# Substitutions in an antibody Fv against an ArnR1-like protein

The target was an ArnR1-like winged helix-turn-helix domain-containing protein from unclassified Candidatus Bathyarchaeota.

Target sequence: MRPRRRSRLEILYLILKSCEKGASKTQITYDARINFRISMQYLNLLEERNLVQTQQVGDRSIYKLTEKGSLLLHHLEEAVKLLQADGIPLPGGASTEG

Starting antibody Fv: VH: EVQLVQSGAEVKKPGESLKISCKGSGYTFTKYWIGWVRQMPGKGLEWMGIIFPDDGVTRYSPSFQGQVTISADKSITTAYLQWSSLKASDTAMYYCARADEEGDPSTLGLWGQGTLVTVSS VL: DIVMTQTPLSSPVTLGQPASISCRSSQSNILINFYGYLSWLQQRPGQPPRLLIYEGSNRASGVPDRFSGSGAGTDFTLKISRVEAEDVGVYYCMQTMKGPFTFGGGTKVEIK

Residues are numbered sequentially along each chain, not by an antibody convention. Every structure and binding outcome here came from prediction rather than measurement.

In the starting model, the heavy chain gathered around the target helix bearing T26, Q27, Y30 and D31. CDR-H3 and CDR-L3 met at target R33 in the adjoining loop, while CDR-L1 reached target R6, E10, V80 and Q84. This design served as the first running best.

## Heavy-chain G103->S

Heavy-chain G103, in CDR-H3, only grazed target T29, I34 and F36. With G103->S, the modelled binder appeared to bind the target more tightly.

The serine lay against target N35 and F36 and hydrogen-bonded to the F36 backbone, while heavy-chain D104 moved from target R33 to I34. A small polar side chain probably anchored the loop where glycine could not. The substitution was carried forward.

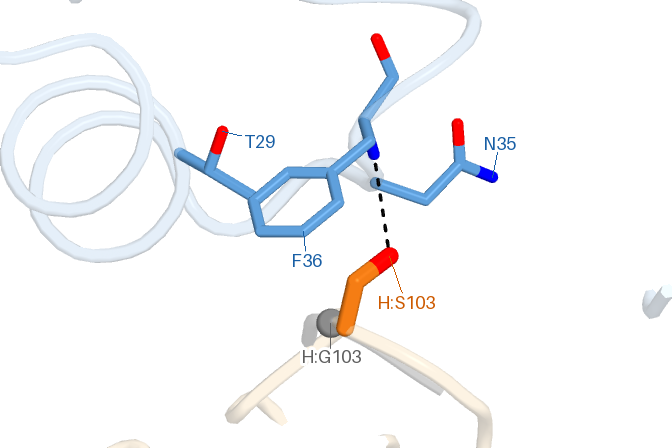
Heavy-chain G103->S is shown with the old residue gray, the new side chain orange, and target T29, N35 and F36 blue. These views use one predicted model apiece and draw its polar contacts as dashes; the discussion ignores those that don't recur across predictions.

## Light-chain E55->D + G99->Y

Light-chain E55 formed a salt bridge with target R2, and light-chain G99 brushed target Y30 and R33. For the binder carrying E55->D + G99->Y, the predicted association was strongly disfavored relative to the running best.

No reliable pose emerged. Aspartate may have been too short or tyrosine too bulky, but their effects could not be separated. Neither was kept.

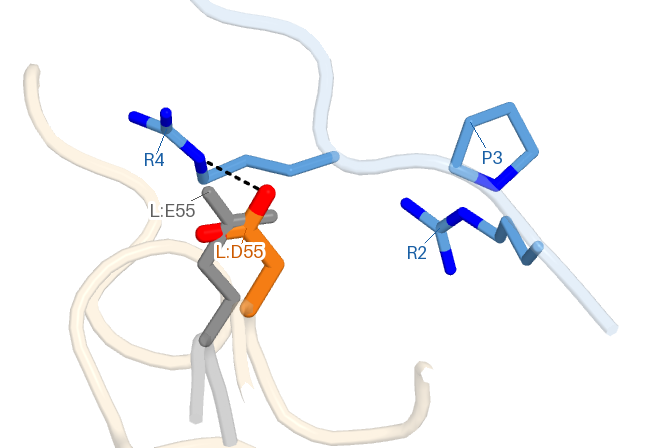
Light-chain E55->D is shown with target R2, P3 and R4.

## Heavy-chain F52->Y + S106->A

Heavy-chain F52 rested on target T26 and F36, while heavy-chain S106 touched target R33 and hydrogen-bonded to its backbone. Relative to the running best, F52->Y + S106->A did not appreciably alter the predicted association.

Tyrosine preserved the ring's contacts, and alanine still touched target R33 without the hydrogen bond. Both conservative changes seemed tolerable, at least together, but were not adopted.

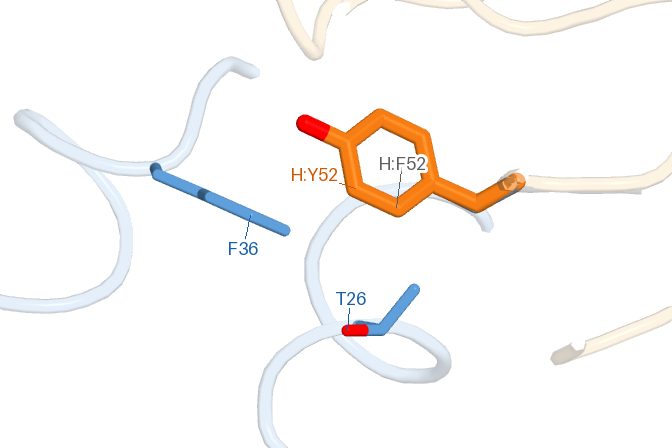
Heavy-chain F52->Y is shown with target T26 and F36.

## Heavy-chain F52->N

This candidate replaced the heavy-chain F52 ring, which lay against target T26 and F36, with a small amide. With F52->N, the modelled binder appeared to bind less tightly.

Asparagine reached target T26 but not F36, and the light chain lost contacts with target Q84 and E10. Since tyrosine had kept both neighbors, the position probably needed an aromatic ring's reach. Phenylalanine stayed.

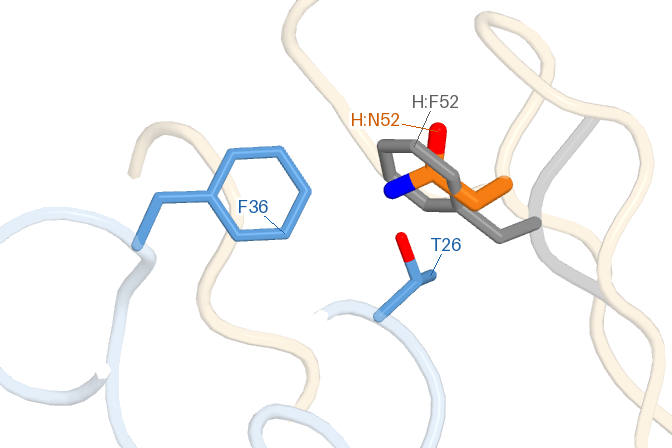
Heavy-chain F52->N is shown with target T26 and F36.

## Heavy-chain S103->G + T107->V

Heavy-chain S103 engaged target N35 and F36, whereas heavy-chain T107 had no consistent target partner. For the binder carrying S103->G + T107->V, the computed association was disfavored relative to the running best.

Glycine gave up the hydrogen bond to the target F36 backbone, and valine found no lasting contact. This mirrored the first candidate, making the lost serine the likelier cause. The pair was dropped.

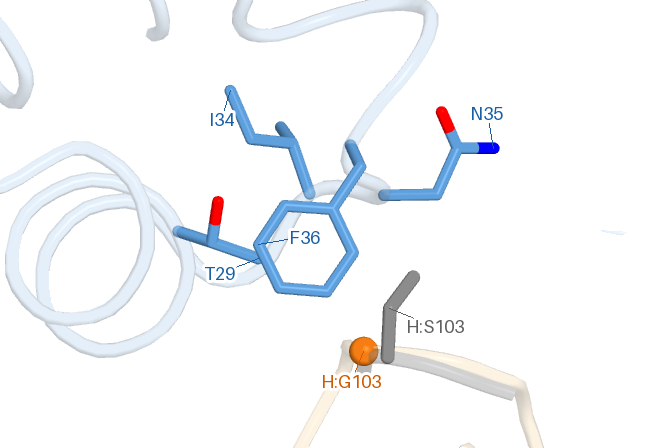
Heavy-chain S103->G is shown with target T29, I34, N35 and F36.

## Heavy-chain D55->G + T107->S

Heavy-chain D55 hydrogen-bonded to target T26 and made a backbone hydrogen bond with target R60; heavy-chain T107 made no stable contact. Relative to the running best, D55->G + T107->S greatly weakened the predicted association.

Neither new residue held the target. Losing the aspartate's bonds, perhaps along with a looser CDR-H2, was a plausible cause, although that substitution was never tested alone. The running best stood.

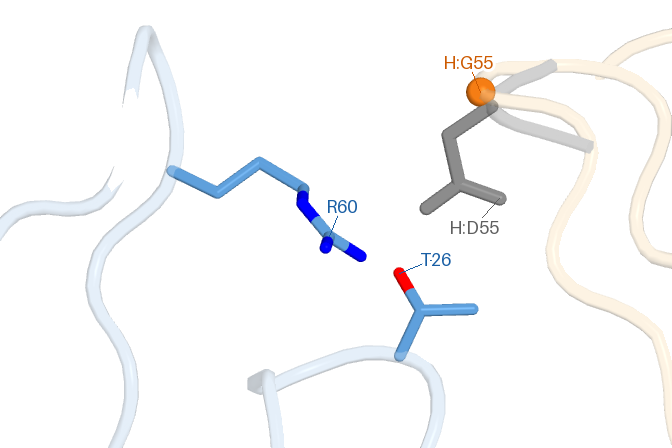
Heavy-chain D55->G is shown with target T26 and R60.

## Heavy-chain W33->Y + D100->Y

Heavy-chain W33, in CDR-H1, pressed against target T26 and Y30, while heavy-chain D100 had no regular target contact. With W33->Y + D100->Y, the modelled binder appeared to bind far less tightly.

The complex could not be placed with confidence. Tyrosine may have failed to replace tryptophan's broad surface, or the added ring may have disturbed CDR-H3. Both were discarded.

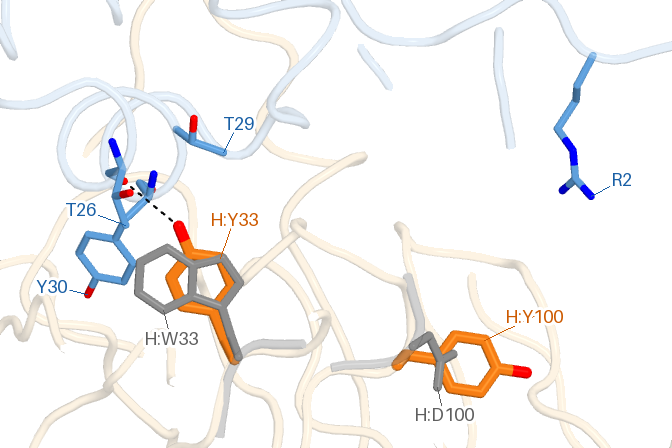
Heavy-chain W33->Y + D100->Y is shown with target R2, T26, T29 and Y30.

## Heavy-chain S106->F

Heavy-chain S106 sat against target R33, hydrogen-bonded to its backbone. For the binder carrying S106->F, the predicted association was heavily disfavored relative to the running best.

Phenylalanine still touched target R33, but the antibody shifted. Light-chain E55 gained a salt bridge with target R4, while heavy-chain S103 lost its bond to target F36. Because alanine had been tolerated here, excess bulk seemed a better explanation than the missing hydroxyl. Serine was retained.

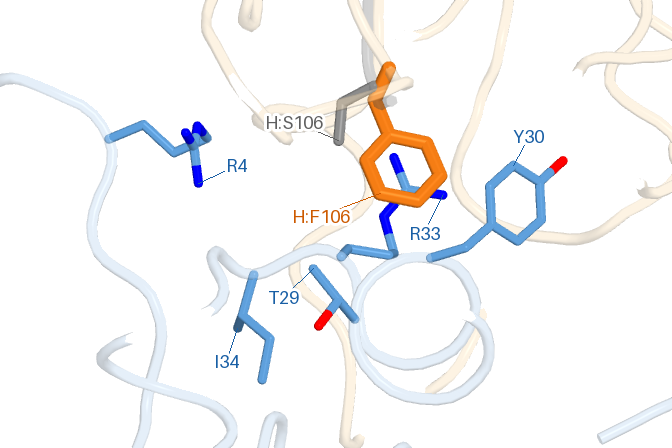
Heavy-chain S106->F is shown with target R4, T29, Y30, R33 and I34.

## Heavy-chain S103->R + light-chain N29->F

Heavy-chain S103 fitted against target N35 and F36, and light-chain N29 touched target V80. Relative to the running best, S103->R + N29->F sharply weakened the computed association.

There was no trustworthy pose to inspect. Arginine may have been too large for the serine's niche, though the phenylalanine could also have contributed. Neither went forward.

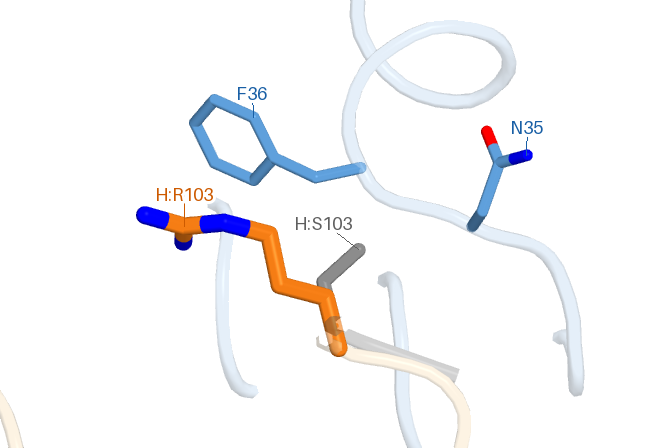
Heavy-chain S103->R is shown with target N35 and F36.

## Light-chain Y35->D + M97->D

In the running best, light-chain Y35 had no persistent target contact, and light-chain M97 only skimmed target R33. With Y35->D + M97->D, the modelled binder appeared to bind more tightly.

Light-chain D97 formed a salt bridge and a backbone hydrogen bond with target R6, while light-chain D35 remained unengaged. The pose moved, shedding contacts with target R60, I34 and V80. The new charge pair probably outweighed those losses and the like charge of nearby target E10, although neither substitution was isolated. Both entered the running best.

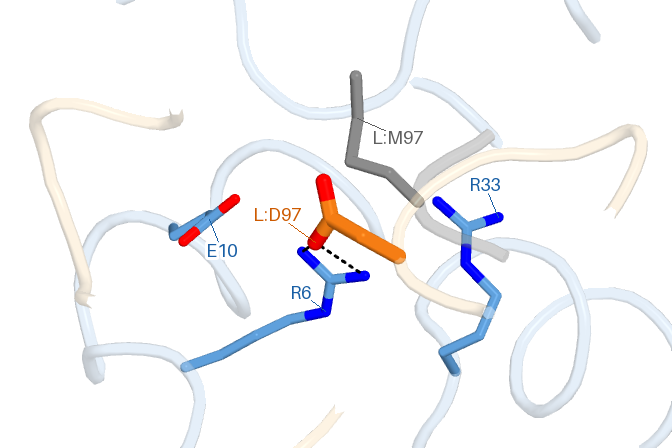
Light-chain M97->D is shown with target R6, E10 and R33.

## Light-chain S28->V

Light-chain S28, in CDR-L1, had no consistent target partner at this stage. For the binder carrying S28->V, the predicted association was on par with the running best.

Valine just grazed target Q84. Light-chain I30 picked up target Q84 and L90, and heavy-chain D55 regained target R60, but these contacts brought no evident benefit. The position seemed peripheral, and serine stayed.

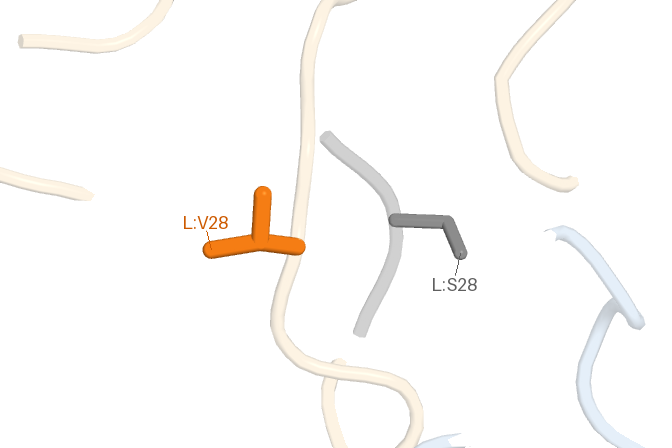
Light-chain S28->V is shown with the old binder laid onto the new pose and no target residue near enough to draw.

## Heavy-chain W33->S

Heavy-chain W33 spread its indole ring across target T26 and Y30. Relative to the running best, W33->S greatly weakened the predicted association.

No dependable pose remained. This single substitution, together with the earlier candidate containing tyrosine here, suggested that the large ring supported the interface or the loop's shape. Tryptophan was kept.

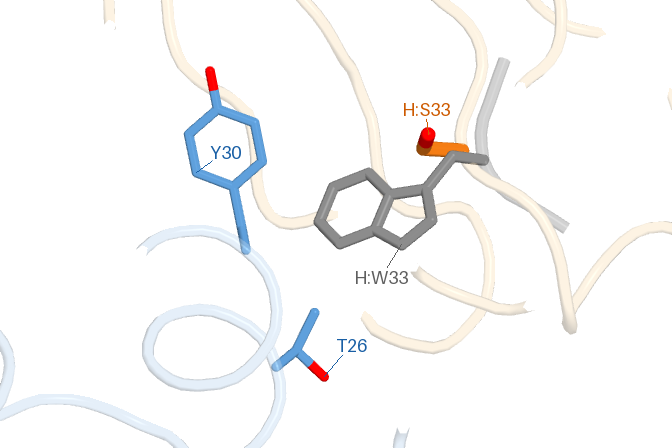
Heavy-chain W33->S is shown with target T26 and Y30.

## Heavy-chain I50->W + F52->N

Heavy-chain I50 touched target Y30, and heavy-chain F52 covered target T26 and F36. With I50->W + F52->N, the modelled binder appeared to bind much less tightly.

Its placement was too uncertain to assign contacts. F52->N had already been unfavorable in an earlier background, and tryptophan may have added crowding around target Y30. The pair was set aside.

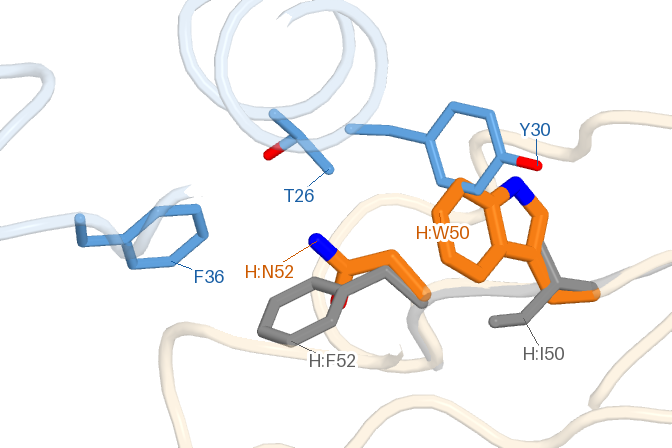
Heavy-chain I50->W + F52->N is shown laid onto the earlier design's pose, with target T26, Y30 and F36.

## Heavy-chain R59->T + light-chain N33->D

Heavy-chain R59 lay along target Q27 and Y30 and formed a salt bridge with target D31; light-chain N33 had no stable contact. For the binder carrying R59->T + N33->D, the computed association was strongly disfavored relative to the running best.

In a shifted pose, threonine retained only target Y30, and aspartate scarcely reached target R4. Losing arginine's length and charge was the likelier cause. Neither substitution was kept.

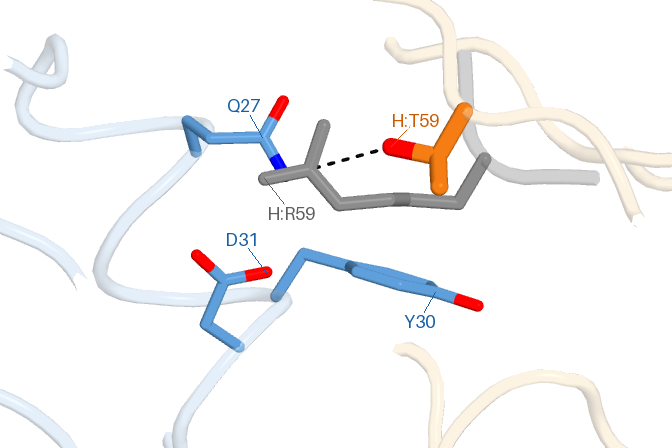
Heavy-chain R59->T is shown with target Q27, Y30 and D31.

## Light-chain N29->S + F101->E

Light-chain N29 now touched target P91, and light-chain F101 rested against target Y30 and R33. Relative to the running best, N29->S + F101->E strengthened the predicted association.

Glutamate stayed against target Y30, hydrogen-bonded to it and formed a salt bridge with target R33. Serine only brushed target Q84, and light-chain Y37 gained contact with target R5. The glutamate's polar pairing probably mattered most, though it was not tested alone. Both were adopted.

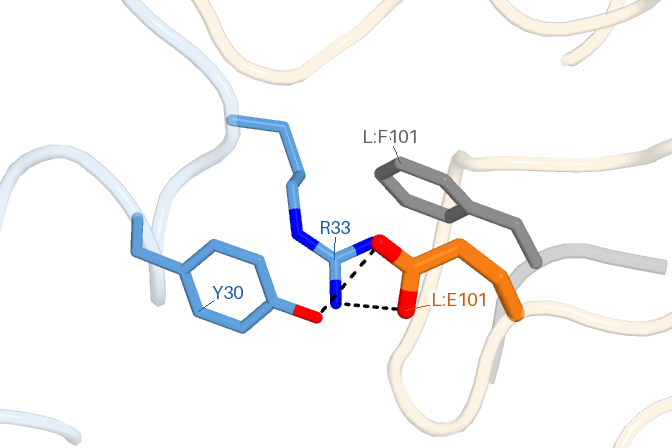
Light-chain F101->E is shown with target Y30 and R33.

## The resulting design

The overall best combined heavy-chain G103->S with light-chain N29->S + Y35->D + M97->D + F101->E. Its interface was confidently modelled, and its predicted association was far more favorable than that of the starting design.

Final sequence: VH: EVQLVQSGAEVKKPGESLKISCKGSGYTFTKYWIGWVRQMPGKGLEWMGIIFPDDGVTRYSPSFQGQVTISADKSITTAYLQWSSLKASDTAMYYCARADEESDPSTLGLWGQGTLVTVSS VL: DIVMTQTPLSSPVTLGQPASISCRSSQSSILINFDGYLSWLQQRPGQPPRLLIYEGSNRASGVPDRFSGSGAGTDFTLKISRVEAEDVGVYYCMQTDKGPETFGGGTKVEIK

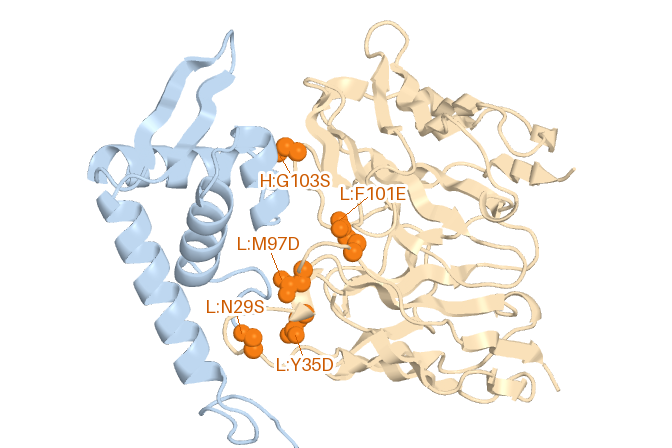
The whole final complex is shown with the target pale blue, the binder pale orange and the side chains that differ from the start as orange spheres.

## What the predictions favored

The predictions favored a hydrophobic cradle around target T26, Y30 and F36, built from heavy-chain W33, W47, I50 and an aromatic ring at 52. Beside it, heavy-chain D55 supplied a hydrogen bond to target T26, and heavy-chain R59 paired with target D31. CDR-H3 fared best with small side chains: serine at 103 to reach the target backbone, and serine or alanine at 106.

On the light chain, the favored design placed acids within reach of target arginines, with E55 at R5, D97 at R6 and E101 at R33. Light-chain position 28 accepted either serine or valine. The changes to avoid, judged partly from paired substitutions, were shrinking the cradle's aromatics, removing its charged neighbors, and adding bulk at heavy-chain 50, 103 or 106.